# Mutating a nanobody against a Streptomonospora alba monooxygenase

The target is a monooxygenase from Streptomonospora alba.

Target sequence: MSGMGDDEEEYHGPATLVAGGAEAEVEVHVSGHFDPLEGGYRWVGRVSADPVADAAYTSGDTAIVLRTPEGHEGRGKLAETNVWGGYRIVGSGTPPFAVPQVTPDED

Starting nanobody, numbered sequentially along the chain: EVQLVESGGGLVQAGGSLRLSCAASGSISGLYAVGWYRQAPGKQRVVVASILGDGKIRYSNSVKGRFTISRDNAKNTVYLQMNSLKPEDTAVYYCWLILLGKKVYWGQGTQVTVSS

Predicted starting complex, target first:
Amino acid sequence: MSGMGDDEEEYHGPATLVAGGAEAEVEVHVSGHFDPLEGGYRWVGRVSADPVADAAYTSGDTAIVLRTPEGHEGRGKLAETNVWGGYRIVGSGTPPFAVPQVTPDED
Amino acid sequence: EVQLVESGGGLVQAGGSLRLSCAASGSISGLYAVGWYRQAPGKQRVVVASILGDGKIRYSNSVKGRFTISRDNAKNTVYLQMNSLKPEDTAVYYCWLILLGKKVYWGQGTQVTVSS
């Protein structure tokens, strides 16, 4: 790990995936960091195999919302699937988990 | 509300064939996708095949060339023709359906067992 993201936050657990106008309950593993070059928060992760993600990816409508149980939401997109199933997800800005308070401020 | 009922599972010898059916009942409006997942004992549920509302079909690599998904819109039924079955195809097969603006509907599953 490098840059300001040494104190990054992550979430492992259940989430609601919204894709293609449908919702699914999935398992996710997401983490993120502040990207000083872009000046914004970046987050990445994966979602478990699920028909909603499969259909959205197959249709080309890859924009998603990921909502975790404490009410945090992140907007992102489905990226590639891997040989193990499921999907890699990427996002920027507000992540679907709590972020350390010092990350968005410059200084 | 939509209910899904699978049928056609059973015990078959390796190399054999089975045809699964999934009948959907209730109000079917705005079909986004329909398909099959399977779950072997102790494993996570994984994709088998799907049909989008526009007819586009996807298969997992493990079944491509051996399984065929099709649907009969007049009967609200989706089929999975499974040929050249292998012991690793042993699993509970679940039908699923997605309507636009709604959650995924799942069937209760049908057991397929392939003996060597």

All structures and effects on binding described here come from computer prediction, not laboratory measurement.

## 1. Positions 32 and 98

The model suggests that mutating the nanobody's Y to D at position 32 and I to N at position 98 leaves affinity far lower than in the starting design. Y32, in CDR1, originally rests against target A55 and hydrogen bonds to the backbone of A56, while I98, in CDR3, covers target P51 and V52. The candidate has no reliable pose. Polar replacements probably suit this nonpolar helical surface poorly, though their separate effects are unknown.

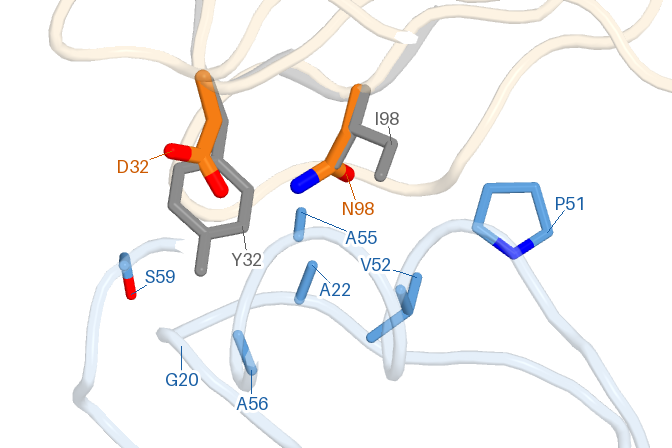
Y to D at position 32 and I to N at position 98, overlaid on the earlier pose near target P51, V52, A55 and A56, with old side chains gray, new ones orange and target residues blue. Throughout, dashed lines are the polar contacts of just the one model drawn; only those that persist from model to model count as bonds in the text.

## 2. Position 98

When I to M at position 98 is introduced, the predicted complex is much weaker. The model can no longer place the nanobody with confidence. Methionine is also hydrophobic, so the fit against target P51 and V52 seems to depend on isoleucine's compact, branched shape.

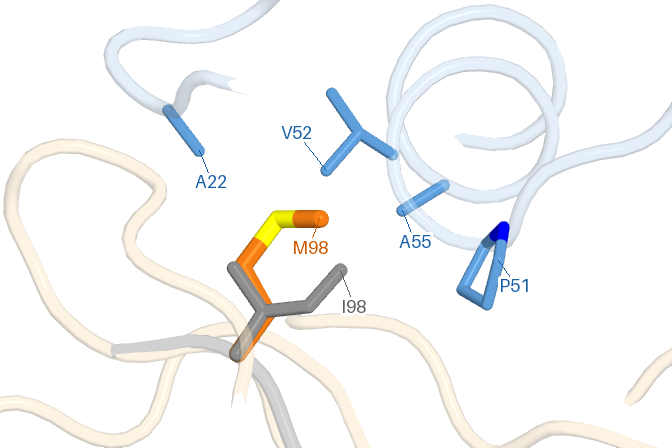
I to M at position 98, overlaid on the earlier pose near target P51, V52 and A55.

## 3. Positions 56 and 96

Following K to W at position 56 and W to F at position 96, predicted binding is sharply reduced. K56, in CDR2, lies against target T58 and hydrogen bonds to its backbone, and W96, in CDR3, sits on target P51. No dependable pose remains. Tryptophan lacks lysine's flexible reach and phenylalanine offers proline a smaller ring, so either mutation could be responsible.

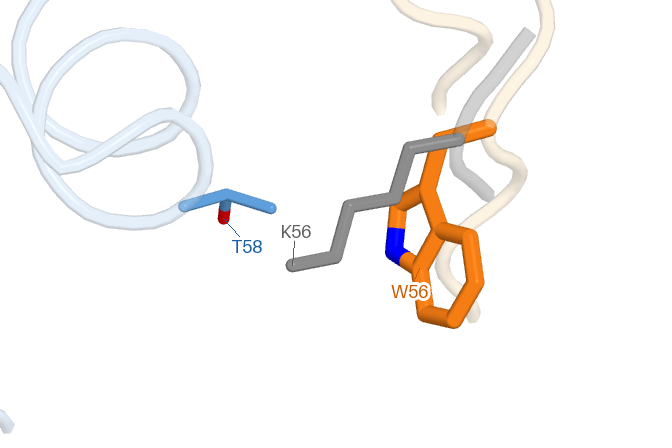
K to W at position 56, with target T58.

## 4. Position 32

The computed affinity of the variant with Y to G at position 32 comes out far behind the best design so far. Glycine removes the side chain that meets target A55 and A56, and the pose becomes uncertain. The loss of bulk, or a floppier CDR1, may explain this.

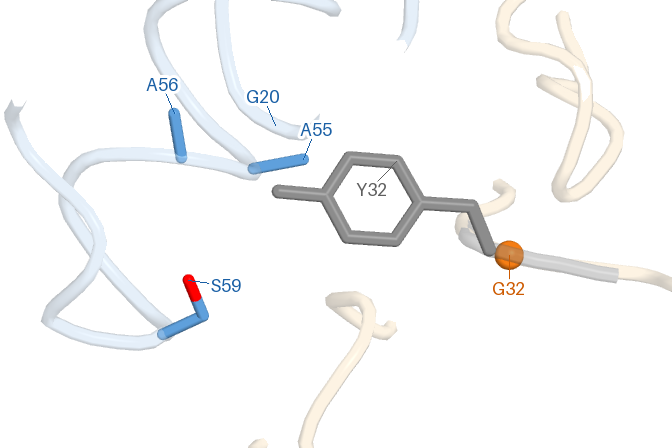
Y to G at position 32, overlaid on the earlier pose near target G20, A55 and A56.

## 5. Positions 98 and 103

I to V at position 98 with K to F at position 103 is expected to leave the nanobody binding much less tightly. The model finds no convincing pose. Valine offers less surface to target P51 and V52, and phenylalanine removes a positive charge from the CDR3 position that brushes target E23 and E25. Both are plausible causes.

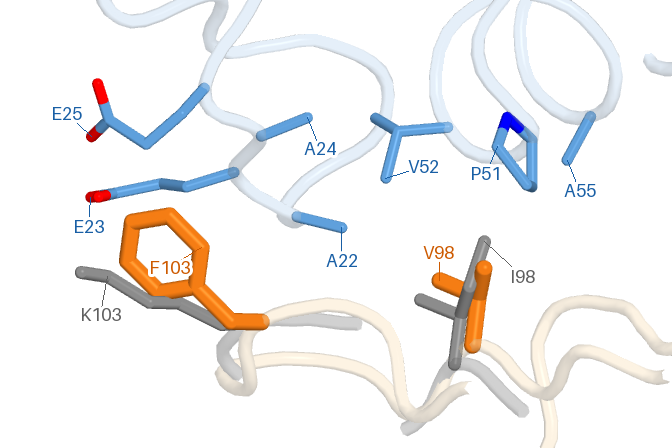
I to V at position 98 and K to F at position 103, with target E23, E25, P51 and V52.

## 6. Position 102

The model suggests that K to T at position 102 leaves affinity about where it was. In CDR3, K102 only grazes target G21, A22 and E23, whereas T102 makes a backbone-to-backbone hydrogen bond with E23. That bond brings no clear gain, and the mutation is not kept.

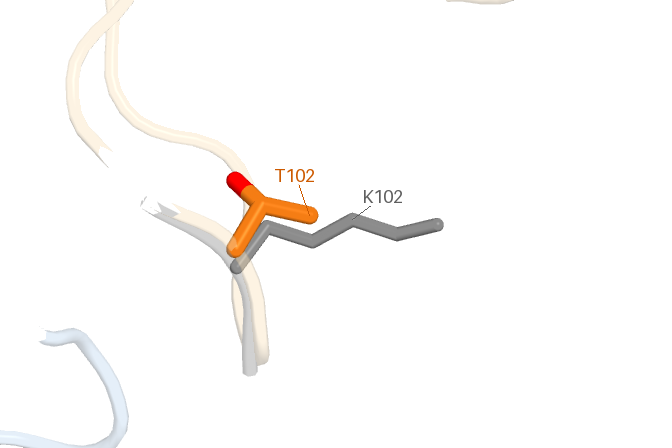
K to T at position 102, with no target residue near enough to be drawn.

## 7. Position 98

When I to G at position 98 is introduced, the modelled complex is far weaker. No side chain remains to cover target P51 and V52, and no trustworthy pose emerges. Together with the methionine result, this suggests that the site needs both nonpolar bulk and a matching shape.

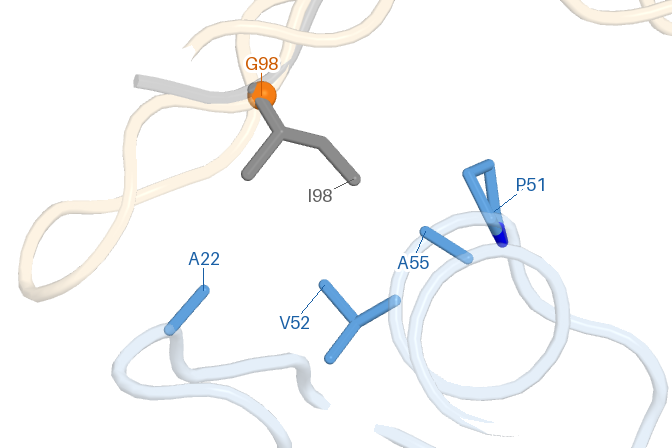
I to G at position 98, overlaid on the earlier pose near target P51, V52 and A55.

## 8. Position 58

Following R to S at position 58, predicted binding is essentially unaltered. R58, in CDR2, forms a salt bridge with target D54 and a hydrogen bond with Y87, while serine only skims T58. The arginine's bonds apparently add little, perhaps because water competes for the same groups. The starting design remains the best so far.

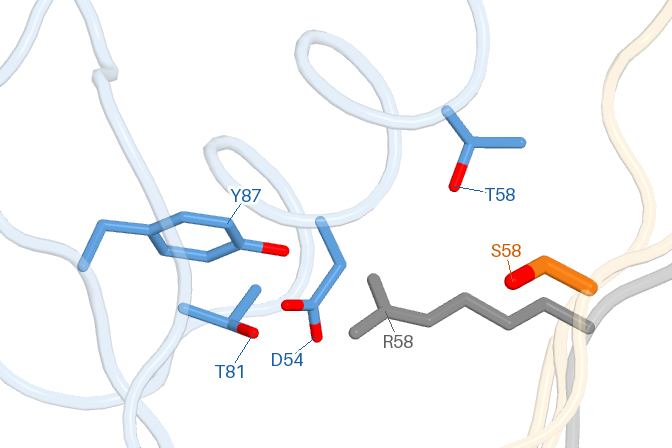
R to S at position 58, with target D54, T58 and Y87.

## 9. Position 103

The predicted affinity of the variant with K to R at position 103 comes out roughly even with the best design so far. Both residues are positive, and both make only glancing contact with target E23 and E25, which probably explains the tie. Nanobody R58 gains a hydrogen bond to target T58 without evident benefit, and the mutation is dropped.

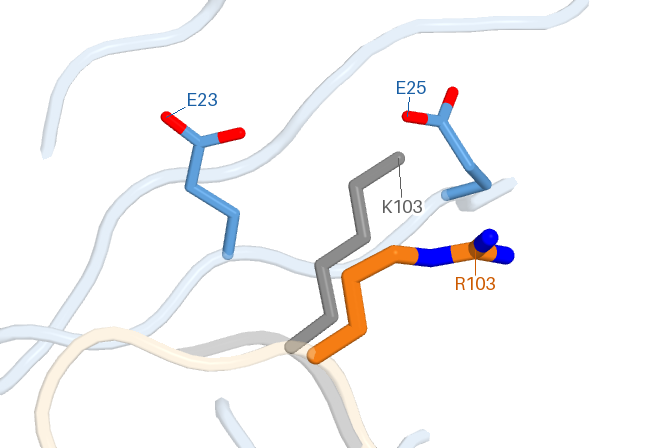
K to R at position 103, with target E23 and E25.

## 10. Position 58

According to the model, R to E at position 58 probably leaves the nanobody binding less tightly. Glutamate leans on target T58 but loses the bonds to D54 and Y87. Serine gives up those same bonds at no clear cost, so the likelier problem is a negative charge near the acidic D54.

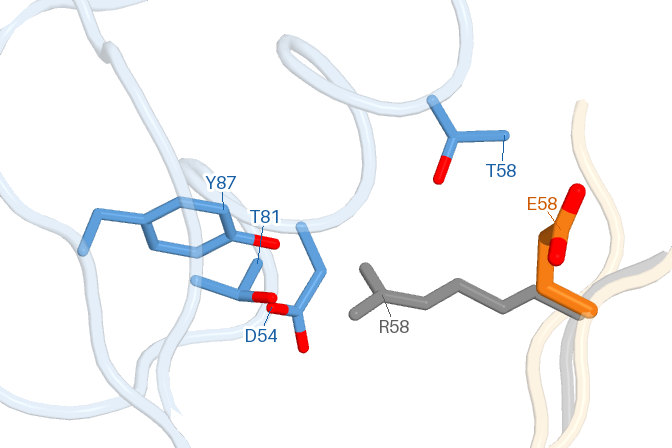
R to E at position 58, with target D54, T58 and Y87.

## 11. Positions 56 and 104

The model suggests that K to Y at position 56 with V to Q at position 104 leaves affinity far lower than before. The candidate has no well-defined pose. Tyrosine may disrupt the lysine's contact with target T58, while glutamine puts a polar group where V104, in CDR3, meets the hydrophobic target V52. Neither can be singled out.

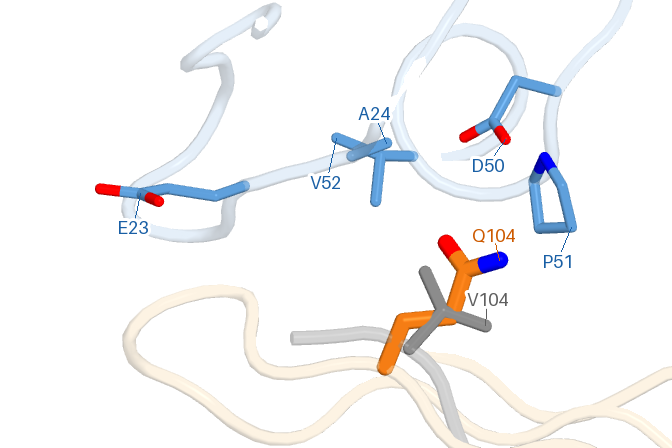
V to Q at position 104, overlaid on the earlier pose near target A24, P51 and V52.

## 12. Position 100

When L to R at position 100 is introduced, the predicted complex is tighter. Both side chains at this CDR3 position make only slight contact with target G20 and G21, so the contacts do not explain the gain. A positive charge may simply suit a target rich in acidic residues. This candidate becomes the best design so far.

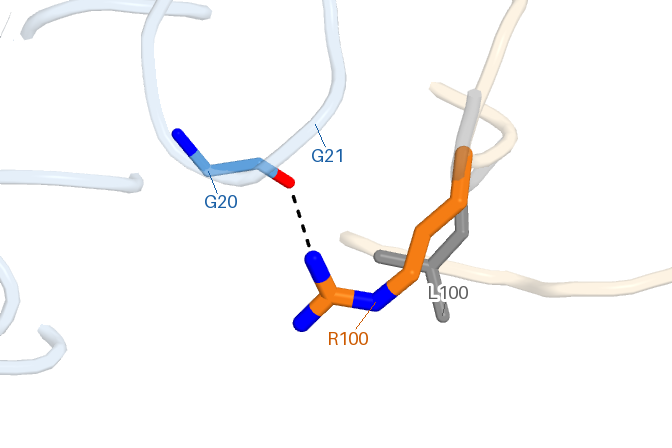
L to R at position 100, with target G20 and G21.

## 13. Positions 32 and 52

Following Y to M at position 32 and L to Y at position 52, predicted binding is greatly enhanced. M32 just reaches target G20 and G21, giving up the tyrosine's packing on G20 and A55 and its hydrogen bond to A56. In CDR2, Y52 lies against target A55 and T58 as leucine did, though no longer against S59.

Elsewhere, nanobody K102 gains a backbone hydrogen bond with target E23, and K103 settles against E23 and E25. Nanobody Y37 stops packing on target D54, K56 stops packing on T58, and R58 loses its bond to Y87. The pair may let CDR3 sit more closely along the target's strand, but the credit cannot be divided. Both mutations are carried forward, along with R100.

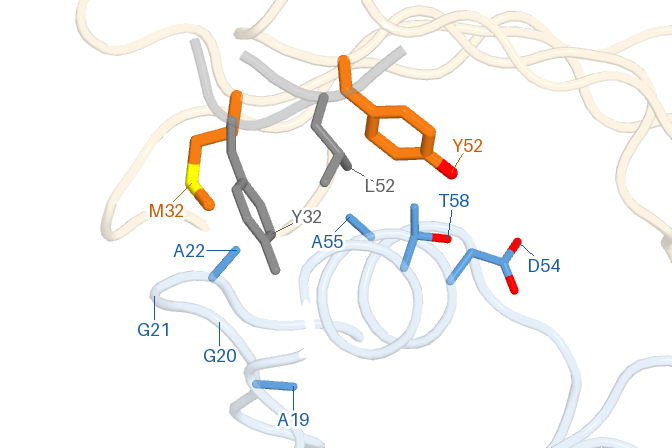
Y to M at position 32 and L to Y at position 52, with target G20, G21, A55 and T58.

## 14. Position 104

The modelled affinity of the variant with V to A at position 104 comes out far behind the best design so far. Alanine keeps a backbone hydrogen bond with target E23 but loses valine's packing against A24 and V52. That nonpolar contact, spanning the target's strand and helix, therefore appears to be what matters.

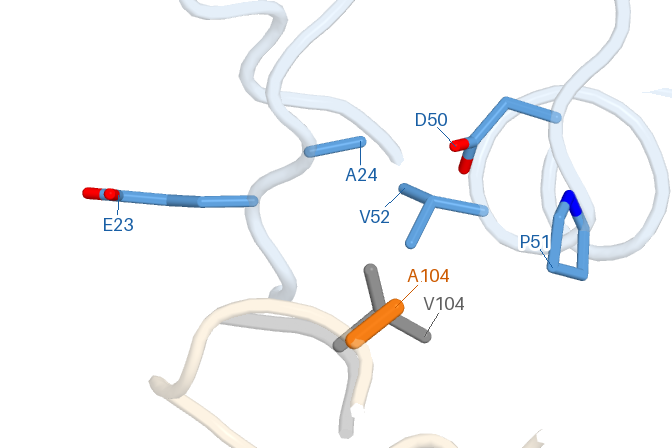
V to A at position 104, with target E23, A24 and V52.

## 15. Positions 52 and 103

Y to A at position 52 with K to R at position 103 is predicted to leave the nanobody binding far less tightly. A52 has no lasting contact where tyrosine covered target A55 and T58. R103 only brushes target E23, losing the lysine's packing and its salt bridge with E25. New contacts, a salt bridge from nanobody R45 to target D50 and packing of V104 on P51, do not compensate. Arginine was harmless at position 103 earlier, but the lysine now does more, so both mutations may contribute.

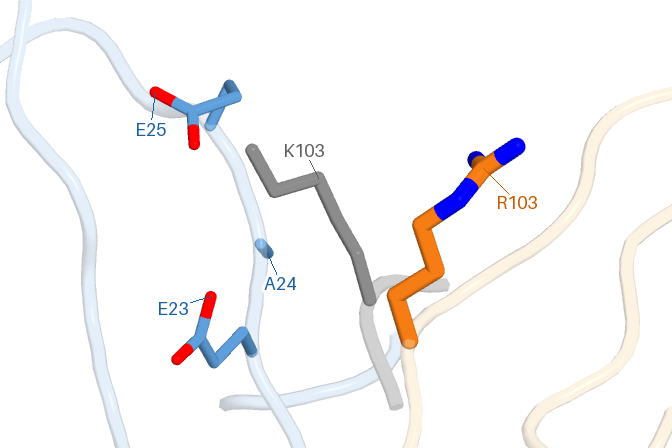
K to R at position 103, with target E23, A24 and E25.

## 16. Positions 52 and 104

The model suggests that Y to A at position 52 with V to A at position 104 leaves affinity much lower than before. The side chains that cover target A55 and T58, and A24 and V52, are both cut back, and the pose becomes unreliable. Alanine at position 104 is already very costly alone, so this says little about position 52.

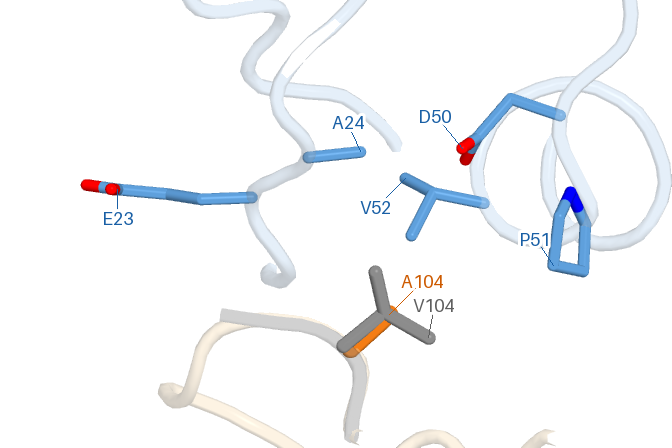
V to A at position 104, with target E23, A24 and V52.

## 17. Positions 32 and 102

When M to L at position 32 and K to S at position 102 are introduced, the computed complex is much weaker. L32 stays in light contact with target G20 and G21 and also grazes A22, while S102 keeps the backbone bond with E23. Nanobody K103 no longer packs on target E25. These small shifts do not readily explain so large a drop, and neither mutation is isolated.

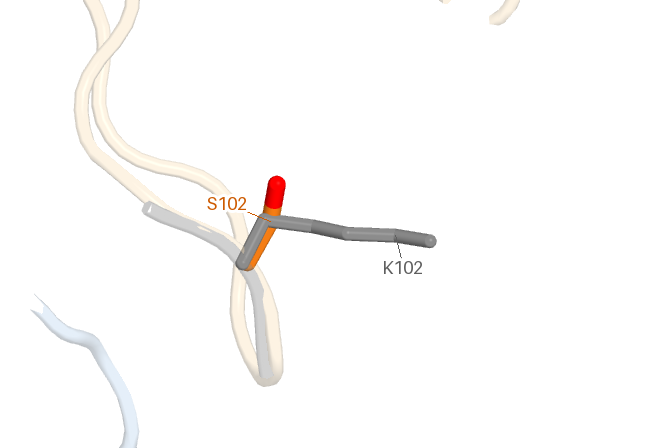
K to S at position 102, with no target residue close enough to be shown.

## What the predictions favor for this target

The best design overall is candidate 13, carrying Y to M at position 32, L to Y at position 52 and L to R at position 100. It has a confidently modelled interface and is predicted to bind far better than the starting nanobody.

Final sequence: EVQLVESGGGLVQAGGSLRLSCAASGSISGLMAVGWYRQAPGKQRVVVASIYGDGKIRYSNSVKGRFTISRDNAKNTVYLQMNSLKPEDTAVYYCWLILRGKKVYWGQGTQVTVSS

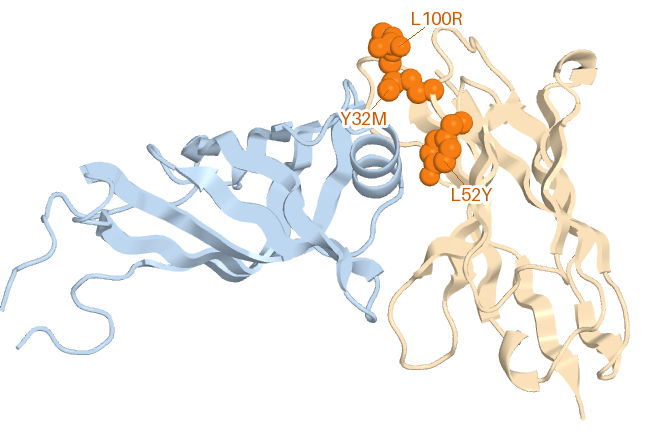
The final complex, with the target pale blue, the nanobody pale orange and the side chains that differ from the start as orange spheres.

The predictions favor close-fitting nonpolar side chains around target P51 and V52, above all nanobody I98 and V104. W96 and the framework residues Y37 and W106 also meet P51, and Y37 hydrogen bonds to target D50 and D54, though none of these is tested alone. Further along the helix, Y52 covers target A55 and T58 and is favored in combination with M32.

Along target G21 to E25, the favored design makes backbone hydrogen bonds through nanobody G101, K102 and V104, with K103 pairing with target E25 and a positive R100 nearby.

The predictions argue against shrinking or reshaping I98, trimming V104, putting glycine at position 32 in the starting design, or placing an acidic residue at position 58, near target D54. Aromatic residues at position 56 and alanine at position 52 also fare poorly, but only in paired mutations, so those warnings are less certain.